# Minibinder variants against a Vibrionaceae MPN domain-containing protein

The target is an MPN domain-containing protein from Vibrionaceae.

Target sequence: MNAPLDQTTLTPVFSAEEQHLLQQAAAVLKSKLVLFEQPVMNAPSIAQAFCQTQLAACDVEIFGALFLDNQHRVRACEELFRGTLDQAAVYPREVVKRAIATSAAAVILFHNHPSGCAEPSQADRRITRRLHDALALVDVRLLDHFVVSFADVVSFAERGWL

Starting binder sequence: SRADRDADEVARLLMEIARRGGVPRAEVRRIVRRTPPEPSSAERLRRLRDAVRALAESDFTREELARAVVPMLRRLARYPRVRRRLLRALR

Predicted complex (target, then binder):
């Protein structure tokens, strides 16, 4: 019995104090990616931990990107879209413009699934392919796409989808 | 054929992007001539055509278009059908 609960009154998974701690931890992880000049490919667990910590408390989908230099150091971390994600919500032209503006040589995409399941959808795979093709046109490498939940991270690169 | 139609559109869009970016035709020609062609896939060309179309619809500045079109030419002139059309347009 079982009618589902009304989702408009959800209790947050994390308290306001816990959300603040997560934001502080994400800032530390971001600084490790930048200050120590470690290439993201040499420390993928830090990049994944940053994305998971940044987005763990979010109850809406957020789609973002890490813009990287030729040595895969983070030049910028930007939120590209917030809300219900589909192909129309994340435009290749906007990602390419931001890659040009930051002089990026490479990009890592990330987004969360508030449901708690990090398995990428077919829509996630389609948008990733579109972005990959657009970035390739301007010699920007798409290195990975992380789909995160508070419990898990899925890497497109580890799945062989890139 | 579909591959010919896709190549027509890609070449036309590349020439328009170069024009909007203020890239001289002589420079476009040099880039295309220096790009060796490769064996190609009609399906891959279709996907790249879709990507080029999406970029051509953008509000890029003149400087951004000039920076973008050089790598685009190097990538797409590898397709023989596109390369031939570009060289014809640049005569």
């Amino acid at each position: 019995m079982n009618a589902p609960l009304d989702q408009t009154t959800l209790t947050p998974v994390f308290s306001a104090e816990e959300q603040h701690l997560l934001q502080q931890a994400a800032a530390v992880l971001k600084s490790k990616l930048v200050l120590f000049e470690q290439p993201v490919m040499n420390a993928p667990s830090i990049a994944q931990a940053f994305c998971q910590t940044q987005l763990a408390a979010c109850d809406v989908e957020i789609f973002g990107a890490l813009f990287l230099d030729n040595q895969h150091r983070v030049r910028a971390c930007e939120e590209l879209f917030r809300g219900t994600l589909d192909q129309a919500a994340v435009y290749p032209r906007e990602v390419v413009k931001r890659a040009i503006a930051t002089s990026a040589a490479a990009v890592i995409l990330f987004h969360n699934h508030p449901s708690g399941c990090a398995e990428p959808s077919q829509a996630d795979r389609r948008i990733t392919r579109r972005l990959h093709d657009a970035l390739a046109l301007v010699d920007v490498r798409l290195l990975d796409h992380f789909v995160v939940s508070f419990a898990d991270v899925v890497s497109f690169a580890e799945r062989g989808w890139l | 054929s579909r591959a010919d139609r896709d190549a027509d559109e890609v070449a036309r869009l590349l020439m328009e992007i170069a024009r909007r970016g203020g890239v001289p035709r002589a420079e476009v020609r040099r880039i295309v001539r220096r790009t060796p062609p490769e064996p190609s896939s009609a399906e891959r060309l279709r996907r790249l055509r879709d990507a080029v179309r999406a970029l051509a619809e953008s509000d890029f500045t003149r400087e951004e278009l000039a920076r973008a079109v050089v790598p685009m030419l190097r990538r797409l002139a590898r397709y023989p059908r596109v390369r031939r059309r570009l060289l014809r347009a640049l005569r």

All structures and effects described here are computed predictions of the binding interface, not measurements.

## Helix 3 and the adjoining loop

Problem: What do L55A, in binder helix 3, and F60Q, in the following loop, do to the starting design?

Solution: Predicted binding is far weaker. Originally, Leu55 rests against target Val96 and Leu137, and Phe60 against target Val96 and Lys97. The variant cannot be placed reliably on the target. Lost hydrophobic packing is a likely cause, though neither substitution is tested alone.

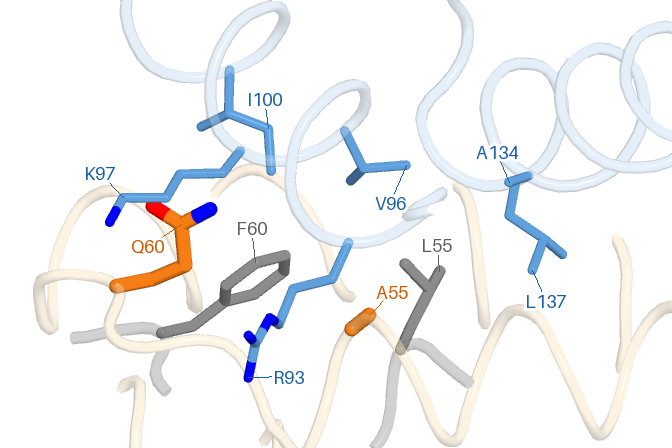
L55A and F60Q near target Val96, Lys97 and Leu137, with old side chains gray, new ones orange and target residues blue. The close-ups each come from a single predicted structure, whose polar contacts are dashed; the description keeps to bonds found in a majority of the models.

Problem: How does the binder fare with L48H in helix 3 and F60E in the loop?

Solution: It ranks far worse. Leu48 against target Leu137 and Phe60 against target Val96 and Lys97 give way to polar side chains, and no dependable binding arrangement emerges. The pair probably removes too much nonpolar contact.

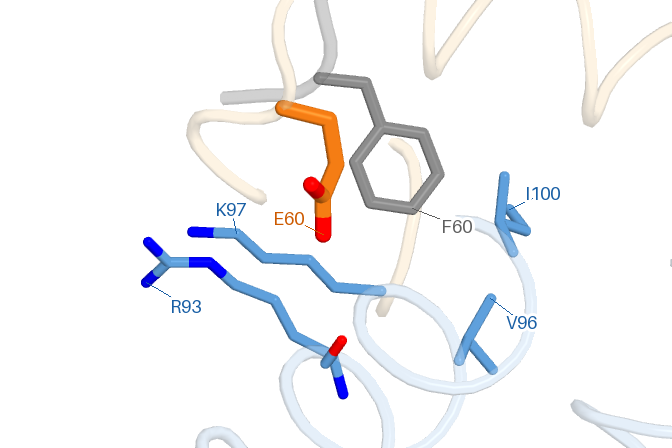
F60E beside target Val96, Lys97 and Ile100.

## Helices 3 and 4

Problem: What is the effect of R47F alone, in helix 3?

Solution: The predicted effect is negative. Binder Arg47 forms a salt bridge with target Asp133, despite lying near the positive target Arg129. With phenylalanine, the binder's placement becomes uncertain, suggesting that the bridge is worth more than relief from that repulsion.

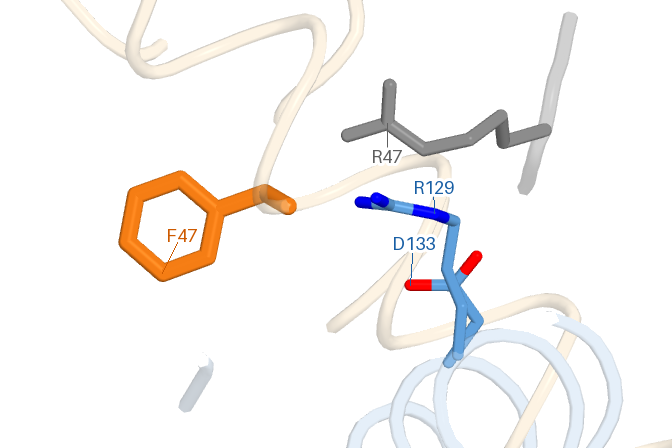
R47F overlaid on the earlier design's pose, near target Arg129 and Asp133.

Problem: What about R47Y together with M72L in helix 4?

Solution: This pair is expected to reduce affinity sharply. Tyrosine cannot keep the salt bridge to target Asp133. Binder Met72 packs against target Leu137 and shares a backbone hydrogen bond with it, but the variant's structure is too uncertain to show whether leucine does likewise. The starting sequence remains the working design.

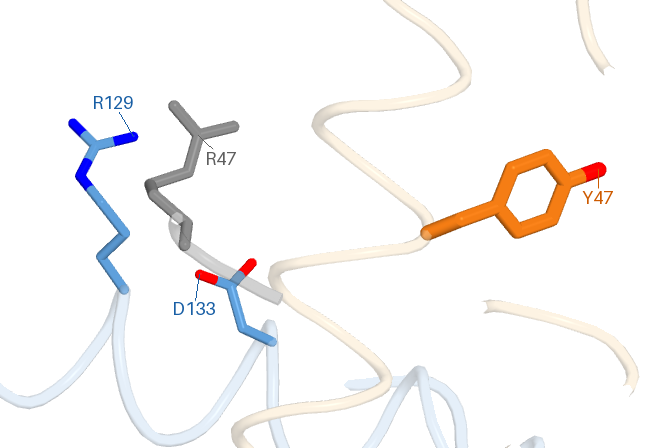
R47Y superimposed on the earlier design's pose, beside target Arg129 and Asp133.

Problem: What happens when A54D puts a negative charge on helix 3?

Solution: Predicted binding is much stronger, and A54D enters the working design. Ala54 has no consistent partner, whereas aspartate forms a salt bridge with target Arg93 and a hydrogen bond to its backbone. This pairing probably explains the gain. Nearby, packing against target Asp133 shifts from binder Ala51 to Arg47.

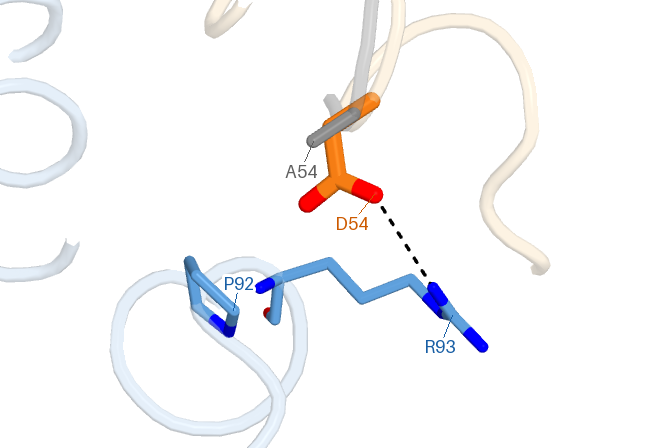
A54D next to target Pro92 and Arg93.

Problem: How do S58A in helix 3 and E64L in helix 4 change the ranking?

Solution: The variant ranks better, and both substitutions are kept. Ala58 lies against target Arg93, as serine did. Leu64 retains glutamate's contact with target Lys97 and also reaches Ile100. That added hydrophobic contact may be the benefit, but the two effects cannot be separated.

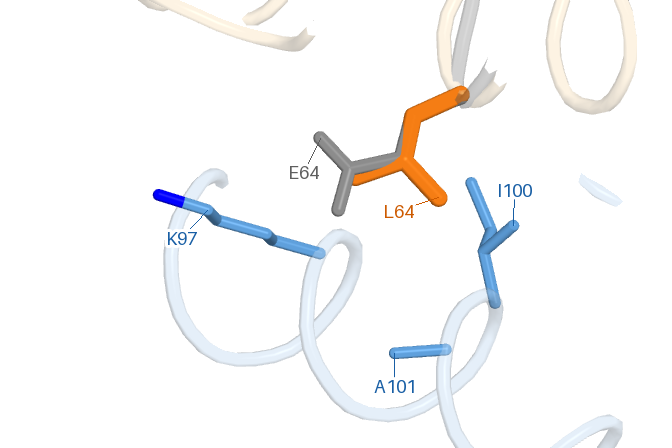
E64L among target Lys97, Ile100 and Ala101.

Problem: What does restoring alanine with D54A do in this background?

Solution: Predicted binding weakens, so Asp54 stays. Alanine loses the salt bridge, backbone hydrogen bond and packing with target Arg93, which supports a role for aspartate in this design.

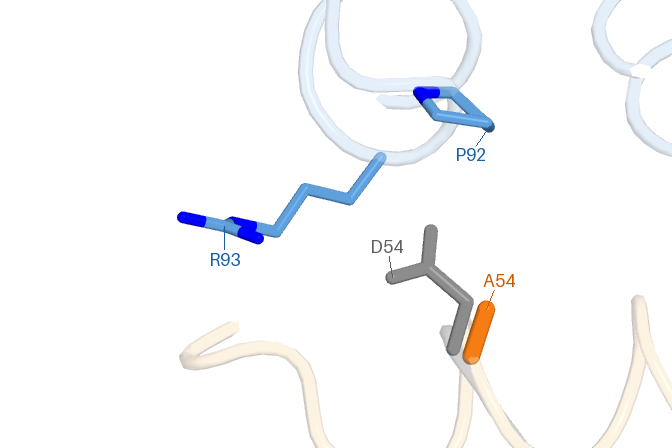
D54A beside target Pro92 and Arg93.

## The periphery

Problem: What follows from R44Q in helix 3 and Y79F in the loop after helix 4?

Solution: The predicted effect is about neutral, and neither is kept. Neither position touches the target consistently, before or after. Binder Asp54 loses its hydrogen bond to the backbone of target Arg93, apparently at little cost.

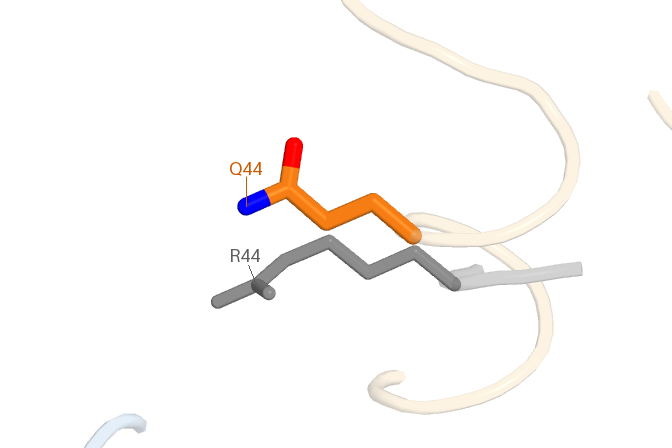
R44Q, with no target residue near enough to draw.

Problem: What does Y79F do by itself?

Solution: It ranks about level with the working design, which keeps Tyr79. Neither aromatic side chain has a steady target partner. Meanwhile, binder Asp54 trades its salt bridge and hydrogen bond with target Arg93 for a bridge to target Arg130, hinting that either arginine can serve.

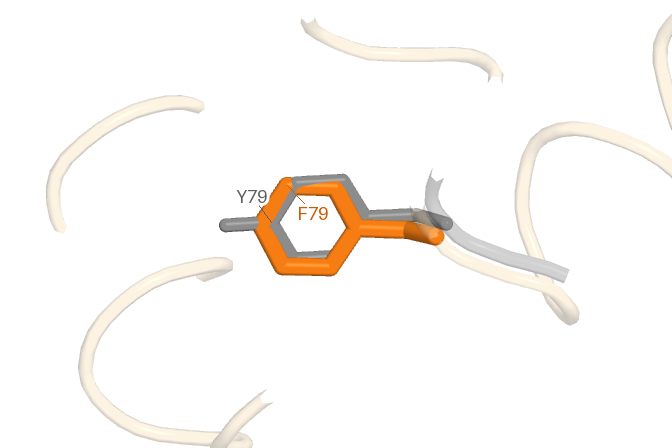
Y79F, with no target residue within drawing range.

## Helix 3, the loop and neighboring helices

Problem: How does the design respond to L14A in helix 1 and F60L in the loop?

Solution: The pair is expected to enhance affinity, and both are carried forward. Position 14 has no steady target contact either way. Phe60 touches target Arg93, Val96 and Lys97, while Leu60 meets target Lys97 and Ile100.

Elsewhere, binder Asp54 gains a bridge to target Arg130, and binder Leu55 and Glu57 gain packing against target Val138 and Arg93, respectively. Binder Leu48 and Ala51 lose some packing. Leucine may let the interface settle differently while keeping the loop hydrophobic, although L14A could contribute indirectly.

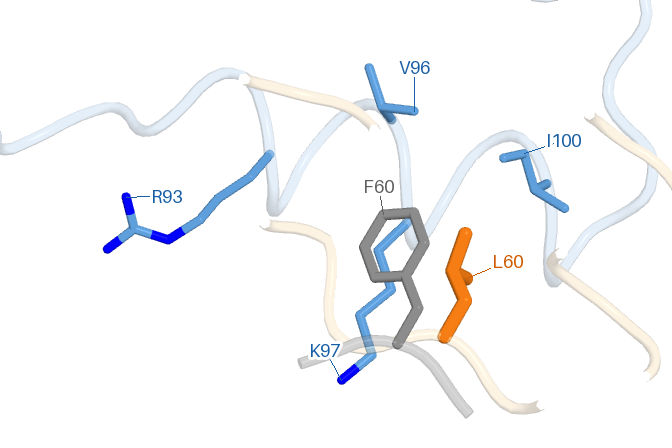
F60L near target Arg93, Val96, Lys97 and Ile100.

Problem: What comes of combining A51M in helix 3 with L64Q in helix 4?

Solution: The predicted effect is strongly negative. In the working design, Ala51 fits against target Asp133 and Leu137, and Leu64 against target Ile100 and Ala101. The variant yields no trustworthy complex. Methionine may crowd a tight site, glutamine may suit the nonpolar patch poorly, or both.

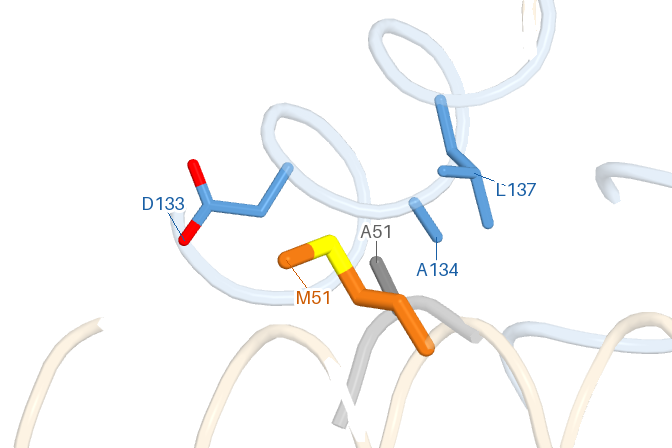
A51M facing target Asp133, Ala134 and Leu137.

Problem: Where does a variant with R47Q and A58D, both in helix 3, rank?

Solution: It ranks far worse. Glutamine lacks the charge for a bridge to target Asp133, and aspartate replaces a small side chain resting on target Arg93. An acid beside arginine might seem attractive, but the binder's position is unresolved, and either substitution could be responsible.

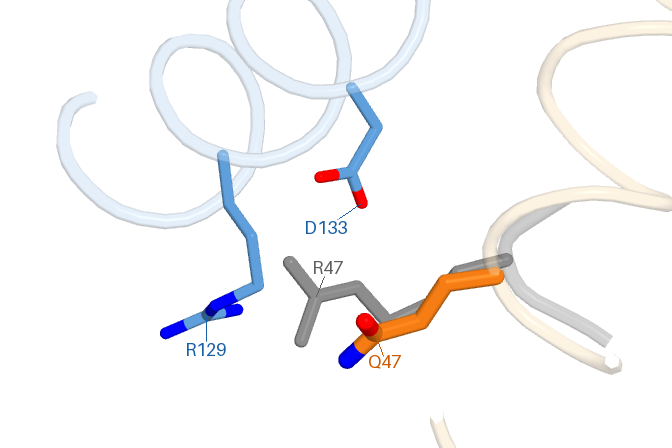
R47Q near target Arg129 and Asp133.

Problem: What if E57M in helix 3 and D59G in the loop remove two negative charges?

Solution: Predicted binding is essentially unchanged, and neither is adopted. Met57 loses the salt bridge to target Arg93 but still packs there, now joined by binder Asp54. Gly59 loses the bridge to target Lys97 and only grazes it. These bridges seem dispensable, perhaps because packing compensates.

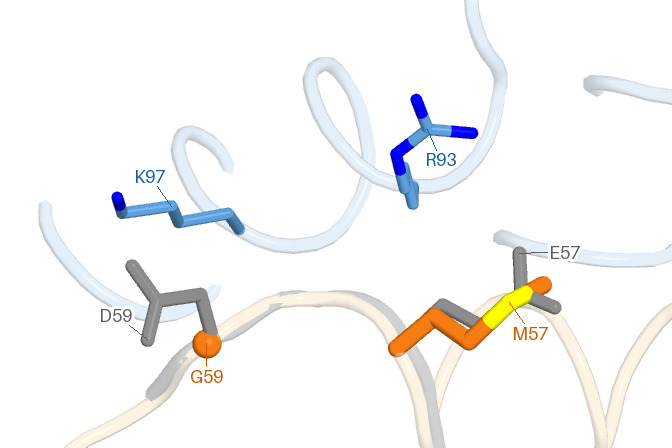
E57M and D59G beside target Arg93 and Lys97.

Problem: What does D54A do now, paired with E63D in helix 4?

Solution: The ranking hardly moves, and the working design stands. Ala54 keeps contact with target Pro92 but loses target Ala134 and the bridge to Arg130. Position 63 has no regular partner in either form. The contacts do not explain why D54A cost more earlier; the changed background or E63D may matter.

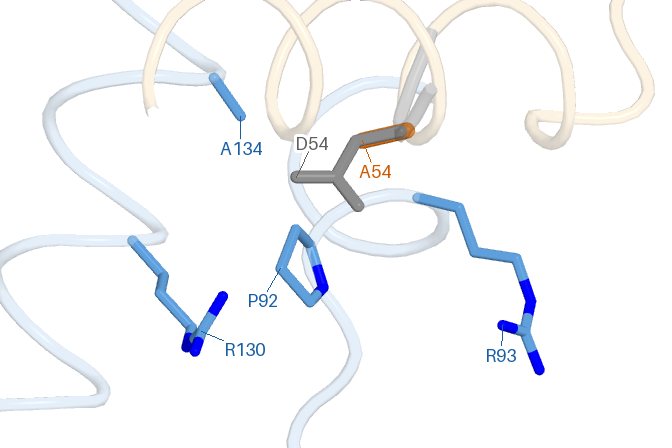
D54A among target Pro92, Arg93, Arg130 and Ala134.

Problem: How do R47E and L48F, neighbors in helix 3, affect the design?

Solution: Predicted binding is much weaker, and neither is retained. Glu47 replaces the salt bridge to target Asp133 with a close approach of like charges. Phe48 packs against target Leu137, which Leu48 only brushes, and several other contacts shift. Repulsion is a plausible cause, though the bulkier ring may share responsibility.

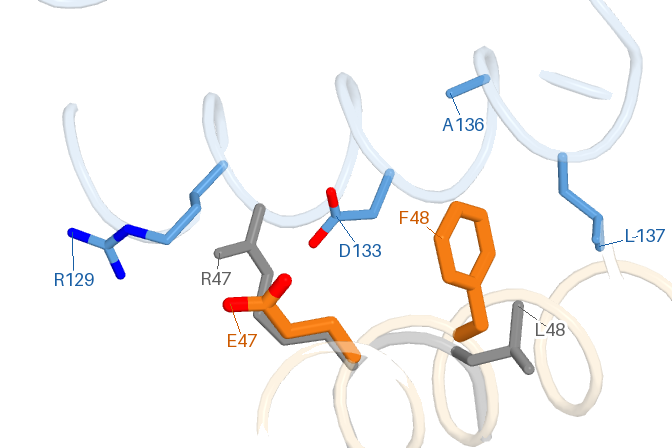
R47E and L48F near target Arg129, Asp133 and Leu137.

## The whole interface

The best design carries L14A, A54D, S58A, F60L and E64L. It ranks far better than the start, and its interface is predicted with confidence.

Final binder sequence: SRADRDADEVARLAMEIARRGGVPRAEVRRIVRRTPPEPSSAERLRRLRDAVRDLAEADLTRELLARAVVPMLRRLARYPRVRRRLLRALR

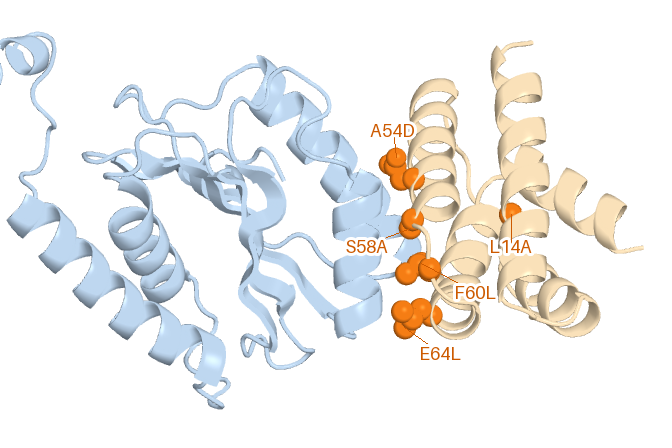
The final complex, with the target pale blue, the binder pale orange and side chains that differ from the start as orange spheres.

The predictions favor hydrophobic cover for two target patches. Binder Ala51, Val52, Leu55, Pro71 and Met72 gather around target Leu137 and Val138, while binder Leu60 and Leu64 meet target Ile100. Binder Met72 and Arg75 add hydrogen bonds to the target backbone at Leu137 and Ala136.

Around these patches, they favor arginine at binder position 47, opposite target Asp133, and aspartate at 54, within reach of target Arg93 or Arg130, though the aspartate's value depends on context. Small side chains appear to suit binder positions 51 and 58.

The predictions argue against replacing binder Arg47. On the less certain evidence of paired substitutions, they also discourage shrinking Leu55, enlarging Ala51, charging position 58, or putting polar side chains at 60 and 64.